The target was an HTH cro/C1-type domain-containing protein from Pseudomonadota.

Target sequence: MTISGAGIRRMRLLRSMKQEHLAELLGVNQATVSRWERDQLALSGEQAAKLERIFAAPRHAAADAALKRLVEDSVRPVHLICDRTHRLLSASRPRQAEWRAPLGAFLGRSLFSYASAEIAAAEQSLEERGWHEGRLSSLTLDTGANGNALLPIAAGRVTWERIMLSDGSTGRLVTTIG

Starting minibinder: MRKKLTEEERKEVYKKVKELLEKNRDRLKELGLIESEEEFIQFWIAAAAVGVDLDFIEKFIKRLLQ

Structure prediction before any mutation:
């Protein structure tokens, strides 16, 4: 059964998802989603299948609350950010212990101001690797120290992992592994 | 994997980042994305030394400002 443009719009709105967020999940631009919703463009079979997976995923604030709690309670130095903006969503206690300010000083704020040059280079590489389209969902990188007194980053190895949040946006887990 | 930028490359990055800073200073400070303008410039110069290009710098800063 082919979902109508009105059906796409209704399902997106039920999930409180903007057109640009759905476009990001499907690897297309916002104009494409707008045309789909007005029945001015057909979805490919692959796009339709991906759309069905997105709309089948659980939509529940408690799921993100549980995810954030599991991250907070992790014994590893890990934190969860918004994939697009680097806004901090949750951090484990070992990660928080690295910081020279309380968690509340960073929650909801982009951590990119504390990034190392190597983190910026890895961020640049994501488009060609297909990260934004979900073709790559895990990346390991070596970072240098950032030299920041408030949120110090030590030189070492970290892993980035994509995770879908209940509001349809993408999160990123950042775990120190070496 | 850091490389040494030529003086010409460093000046080009400096000029681009300073332009972006001058156009967006208040918004960048409001969002907490800069603490010191000189540190902001030096950060992107360091990023260029590890392969970040000027087109990405502009696109990414604009993305963060939305």
């Amino acid at each position: 059964m082919t979902i109508s443009g009105a059906g796409i719009r209704r399902m997106r709105l039920l999930r409180s998802m903007k057109q640009e967020h759905l476009a990001e999940l499907l690897g297309v631009n916002q104009a494409t989603v707008s045309r789909w919703e007005r029945d001015q463009l057909a979805l490919s079979g692959e796009q339709a299948a991906k759309l069905e997976r997105i709309f089948a995923a659980p939509r529940h604030a408690a799921a993100d609350a549980a995810l954030k709690r599991l991250v907070e309670d992790s014994v590893r130095p890990v934190h969860l950010i918004c994939d697009r903006t680097h806004r901090l969503l949750s951090a484990s206690r070992p990660r928080q212990a690295e910081w020279r300010a309380p968690l509340g000083a960073f929650l909801g704020r982009s951590l990119f101001s504390y990034a190392s040059a190597e983190i910026a280079a890895a961020e640049q590489s994501l488009e060609e690797r297909g990260w934004h389209e979900g073709r790559l969902s895990s990346l390991t990188l070596d970072t240098g120290a950032n030299g920041n007194a408030l949120l110090p980053i030590a030189a070492g190895r970290v892993t980035w992992e994509r995770i879908m949040l209940s509001d349809g946006s993408t999160g990123r887990l950042v775990t120190t592994i070496g | 994997m850091r490389k040494k930028l030529t003086e010409e490359e460093r000046k080009e990055v400096y000029k681009k980042v300073k332009e972006l800073l001058e156009k967006n200073r208040d918004r960048l400070k409001e969002l907490g994305l800069i603490e010191s303008e000189e540190e902001f410039i030096q950060f992107w110069i360091a990023a260029a030394a590890v392969g970040v290009d000027l087109d990405f710098i502009e696109k990414f800063i604009k993305r963060l400002l939305q």

Every structure and every gain, loss or tie described here was computed, and none was measured.

## Trial 1: Phe56 and Arg63

Leucine in place of Phe56, together with lysine in place of Arg63, was expected to hurt binding badly. In the binder's third helix, Phe56 had rested against the target's Glu123 and Gln124, and Arg63 against its like-charged Arg84. The variant could not be placed reliably. Leucine lacks the broad aromatic face and lysine the flat guanidinium group, so either could have mattered. The starting design remained the reference.

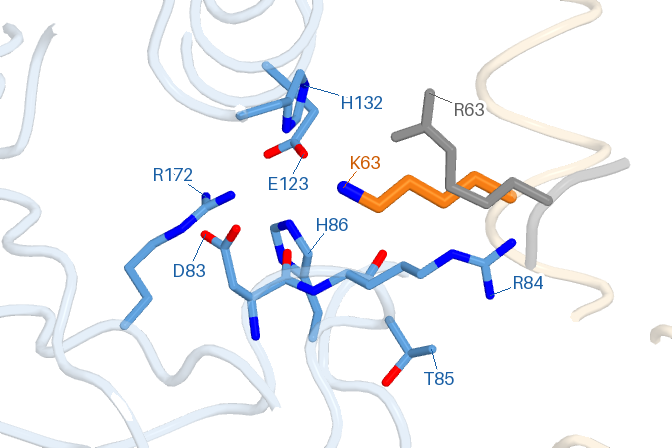
Lysine in place of Arg63, overlaid on the earlier pose near target Asp83, Arg84 and His132, with the old side chain gray, the new one orange and target residues blue. Here and below, any dashes link polar atoms that lie close in one sampled model; the text goes by what most predictions agree on, which may be fewer bonds.

## Trial 2: Leu64

With serine in place of Leu64, predicted binding fell sharply. This third-helix leucine had lain against the target's Thr85 and Phe112, and without it no dependable pose emerged. A small hydroxyl side chain probably left too much of that surface uncovered. The edit was dropped.

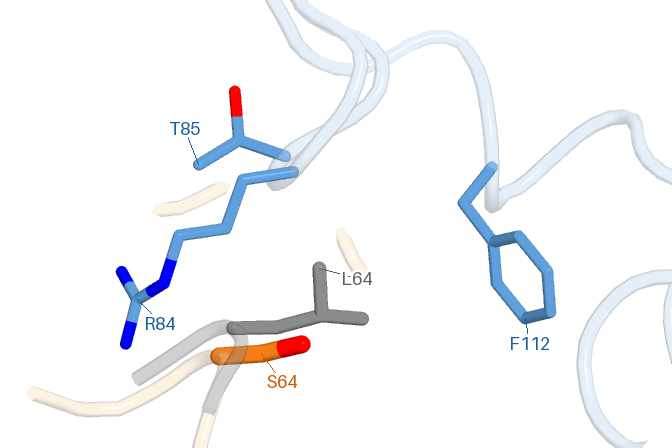
Serine in place of Leu64, overlaid on the earlier pose beside target Arg84, Thr85 and Phe112.

## Trial 3: Gly51 and Asp53

Serine in place of Gly51 and asparagine in place of Asp53 were together expected to hurt a great deal. Both binder residues, in the loop between the second and third helices, had made backbone hydrogen bonds with the target's Gln124. The variant's position was uncertain. Losing glycine's freedom or aspartate's charge might have reshaped the loop, and neither edit was kept.

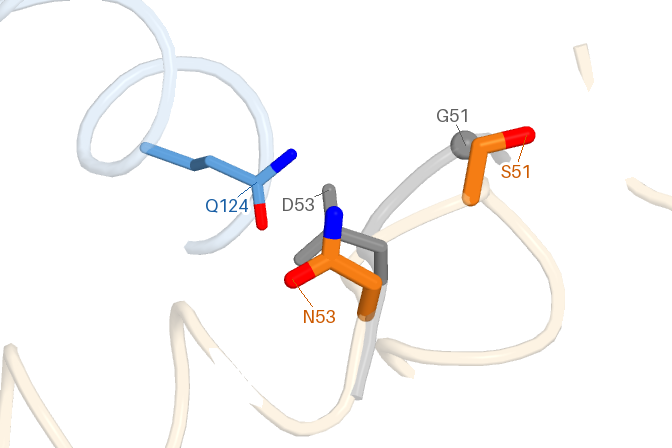
Serine in place of Gly51 and asparagine in place of Asp53, with target Gln124.

## Trial 4: Val50

Alanine in place of Val50 brought a large predicted loss and was discarded. Like the valine, it met the target's Ala117 from the binder's second helix. Elsewhere, however, binder Arg2 lost its salt bridge to target Glu118, binder Phe43 left target Ser116, and binder Gln66 lost its hydrogen bond to target Arg84. Valine's extra bulk may have steadied the whole binder's seating.

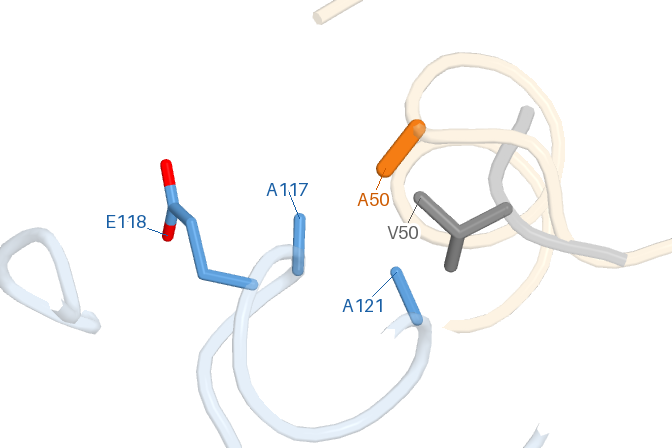
Alanine in place of Val50, beside target Ala117, Glu118 and Ala121.

## Trial 5: Phe60

Asparagine in place of Phe60 was expected to hurt severely. The ring had reached from the binder's third helix to the target's Phe112 and Glu123, whereas the variant found no convincing placement. A short polar amide was presumably a poor partner for an aromatic patch. The reference stood.

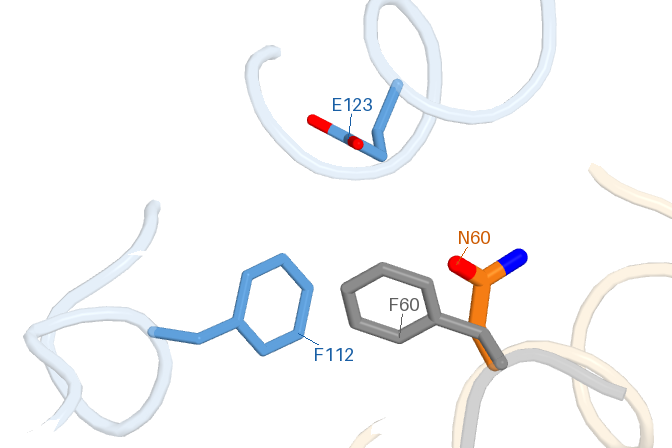
Asparagine in place of Phe60, overlaid on the earlier pose near target Phe112 and Glu123.

## Trial 6: Phe56

A steep drop in predicted binding followed from tyrosine in place of Phe56, and the edit was rejected. The phenylalanine's fit against target Glu123 and Gln124 gave way to an unresolved pose. Since only a hydroxyl had been added, the site may have lacked room for it or a partner to satisfy it.

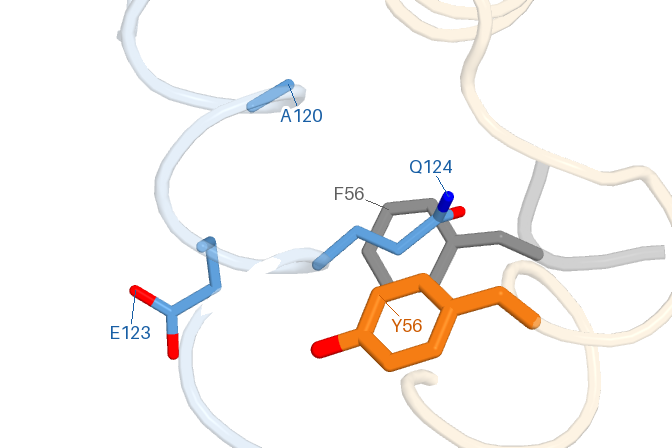
Tyrosine in place of Phe56, with target Ala120, Glu123 and Gln124.

## Trial 7: Val52

Glycine in place of Val52 was expected to do considerable harm. From the binder's loop, valine had covered the target's Ala120 and Ala121, a shallow nonpolar stretch of helix. The variant had no trustworthy pose, plausibly because glycine both removed that cover and loosened the loop. Valine stayed.

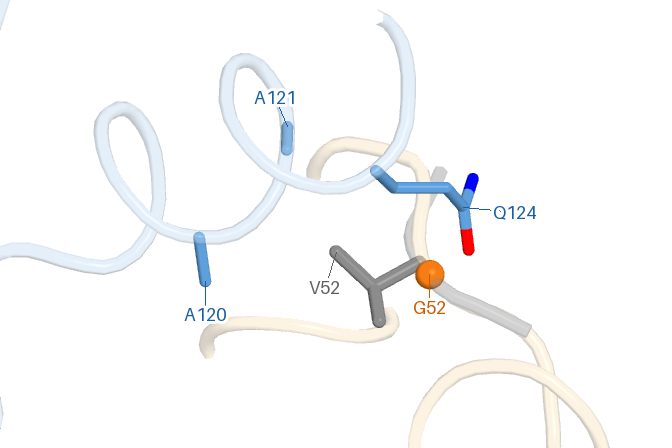
Glycine in place of Val52, overlaid on the earlier pose near target Ala120, Ala121 and Gln124.

## Trial 8: Ala46

Putting glycine in place of Ala46 was expected to hurt greatly. Both residues only grazed the target's Ala117, so direct contact explained little. Binder Val52 gained contact with target Gln124, but the binder's Arg2 and Phe43 parted from the target's Glu118 and Ser116, respectively. Glycine may have weakened the second helix, where it sat, and it was not carried forward.

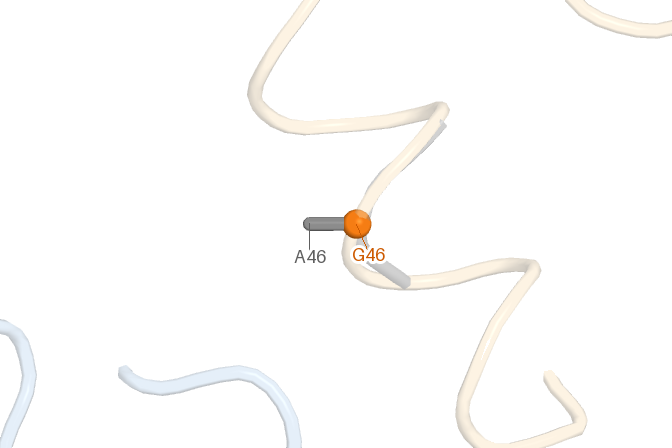
Glycine in place of Ala46, with the old binder overlaid on the new pose and no target residue near enough to draw.

## Trial 9: Phe60 and Arg63

The pairing of glycine in place of Phe60 with lysine in place of Arg63 was expected to hurt. The binder took a different pose, in which these positions left the target's Phe112, Glu123 and Arg84. Binder Gly60 just brushed target Leu14, while Lys63 leaned on that leucine and hydrogen-bonded to its backbone and to target Ser16. Losing the ring could have freed the binder from its site, though the edits were not separated. Both were dropped.

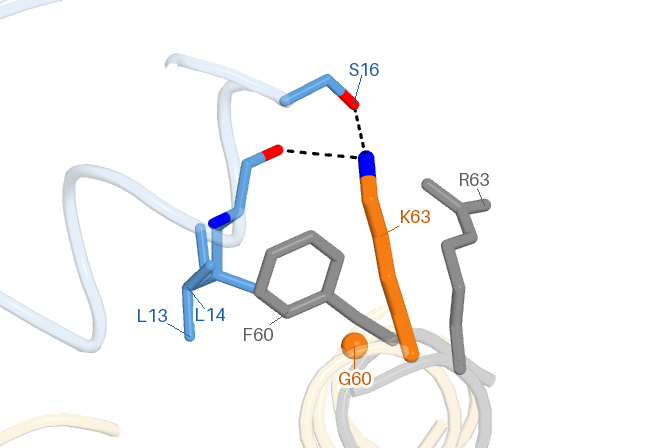
Glycine in place of Phe60 and lysine in place of Arg63, with the old binder overlaid on the new pose near target Leu13, Leu14 and Ser16.

## Trial 10: Phe56

Methionine in place of Phe56 lowered predicted binding drastically and was not kept. Where the ring had met target Glu123 and Gln124, this flexible side chain supported no reliable pose. Taken with the tyrosine and, less cleanly, the leucine, this suggested that the site depended on phenylalanine's particular shape as well as its hydrophobicity.

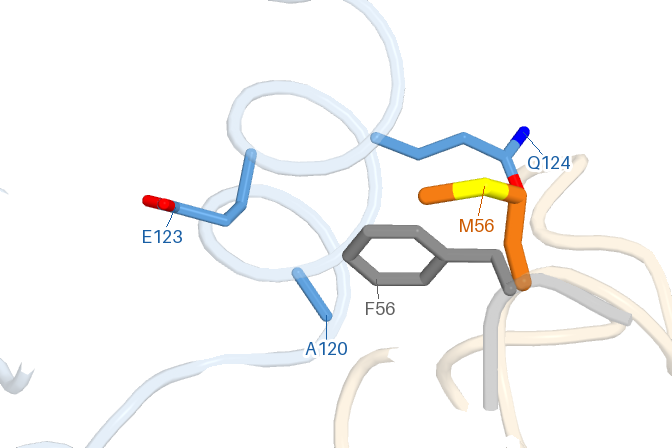
Methionine in place of Phe56, overlaid on the earlier pose beside target Ala120, Glu123 and Gln124.

## Trial 11: Arg2

Glutamine in place of Arg2 was expected to hurt. Near the binder's amino terminus, arginine had formed a salt bridge with target Glu118, while neutral glutamine made no lasting contact. Binder Gln66 also lost its hydrogen bond to target Arg84. A new salt bridge from binder Glu35 to target Arg109 apparently did not compensate, so arginine was retained.

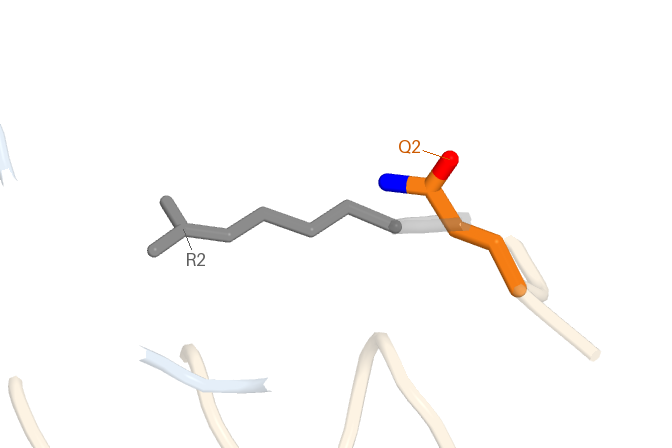
Glutamine in place of Arg2, with the old binder overlaid on the new pose and no target residue within drawing range.

## Trial 12: Glu35

Valine in place of Glu35 was expected to help, and this variant became the reference. Neither side chain, in the loop after the binder's first helix, held a steady contact with the target. The contacts therefore did not explain the gain, although a change in the loop's preferred shape was possible.

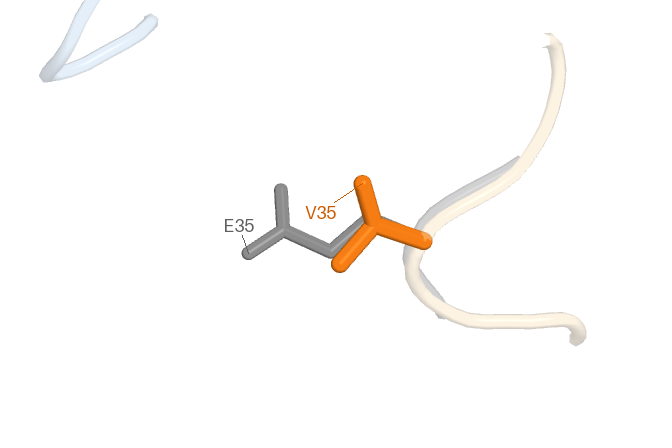
Valine in place of Glu35, with no target residue close enough to draw.

## Trial 13: Phe43

Predicted binding improved with methionine in place of Phe43, which joined Val35 in the new reference. From the binder's second helix, the ring had touched target Phe112, Ala115, Ser116 and Ala120; methionine kept only Phe112 and Ala115, and the pose shifted. Binder Arg2 gained a hydrogen bond to the backbone of target Ala145, and binder Leu31 reached target Thr85 and Arg87. Meanwhile, binder Leu64 left target Phe112, and binder Gln66 lost its hydrogen bond to target Arg84. The slimmer, pliable side chain may have let the binder settle better overall.

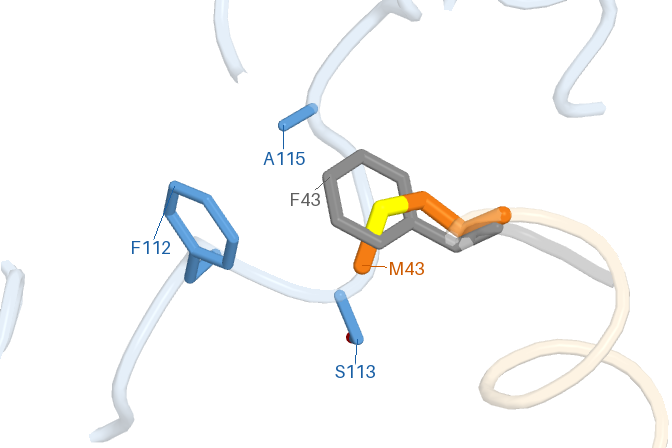
Methionine in place of Phe43, with the old binder overlaid on the new pose beside target Phe112, Ser113 and Ala115.

## Trial 14: Val35 and Gln66

Isoleucine in place of Val35, combined with glutamate in place of Gln66, was expected to make little difference. Valine had skimmed target Arg109 and Tyr114, while the larger isoleucine sat against Ser113 and Tyr114. At the binder's tail, glutamine had been marginally near target Glu20 and Arg84, and glutamate only grazed Arg84 despite their opposite charges. The binder's Leu31 and Leu33 lost the target's Arg87 and Ser110, respectively, perhaps offsetting the new packing. Neither edit was adopted.

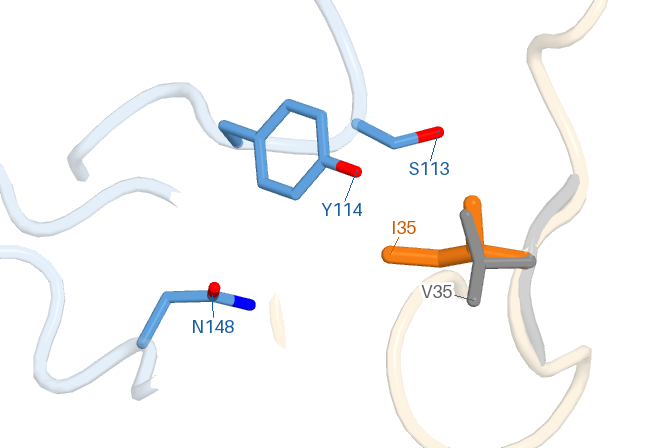
Isoleucine in place of Val35, with the old binder overlaid on the new pose near target Ser113, Tyr114 and Asn148.

## Trial 15: Leu31 and Leu64

Lysine in place of Leu31 and methionine in place of Leu64 were jointly expected to help, and both were kept. In the binder's first helix, Leu31 had contacted target Thr85 and Arg87 and shared a backbone hydrogen bond with Ser110; lysine instead made a backbone hydrogen bond with Arg87. Binder Met64 preserved leucine's contact with target Thr85 and backbone hydrogen bond with Arg84, consistent with a need for nonpolar bulk there.

The binder's nearby loop also changed partners: Leu33 moved from target Ser110 and Phe112 to Thr85 and Arg87, Val35 settled against target Arg109, and Gly32 lost its backbone hydrogen bond to that arginine. This rearrangement may have contributed, but neither edit could be credited alone.

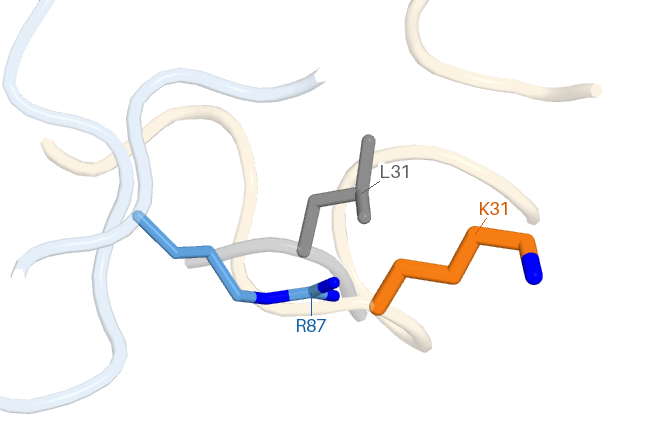
Lysine in place of Leu31, with the old binder overlaid on the new pose beside target Arg87.

## The final design

That last reference was the best design, carrying Lys31, Val35, Met43 and Met64. It was predicted to bind far better than the start, with a confidently modelled interface.

Final sequence: MRKKLTEEERKEVYKKVKELLEKNRDRLKEKGLIVSEEEFIQMWIAAAAVGVDLDFIEKFIKRMLQ

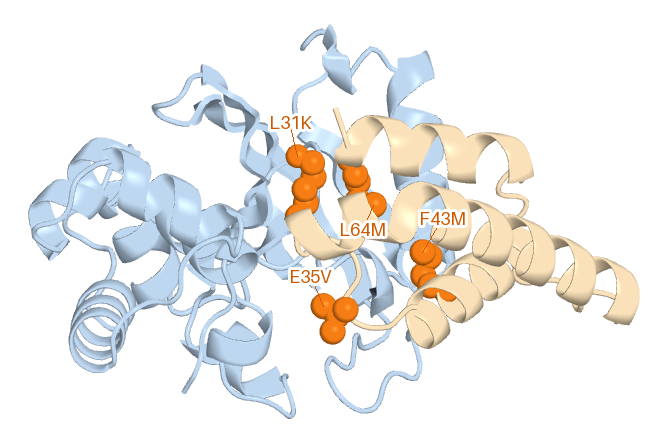
The final complex, with the target pale blue, the binder pale orange and side chains that differ from the start as orange spheres.

The predictions favored nonpolar cover for the target's Phe112 and its Ala117, Ala120 and Ala121. On the binder, that meant methionine at 43, Trp44 and Phe60 around the target's ring, and valines at 50 and 52 over the alanines. Position 56 called for phenylalanine against target Glu123 and Gln124, and position 64 for leucine or methionine against target Thr85.

Around this core, the models favored a positive residue at binder position 2 for target Glu118, and valine over glutamate at 35. The final binder also paired Lys59 with target Glu127 and Arg63 with target Asp83, though neither was tested alone. The predictions argued against small or polar replacements in the core, glycine at binder position 46, and disturbing the binder's Gly51 to Asp53 loop beside target Gln124.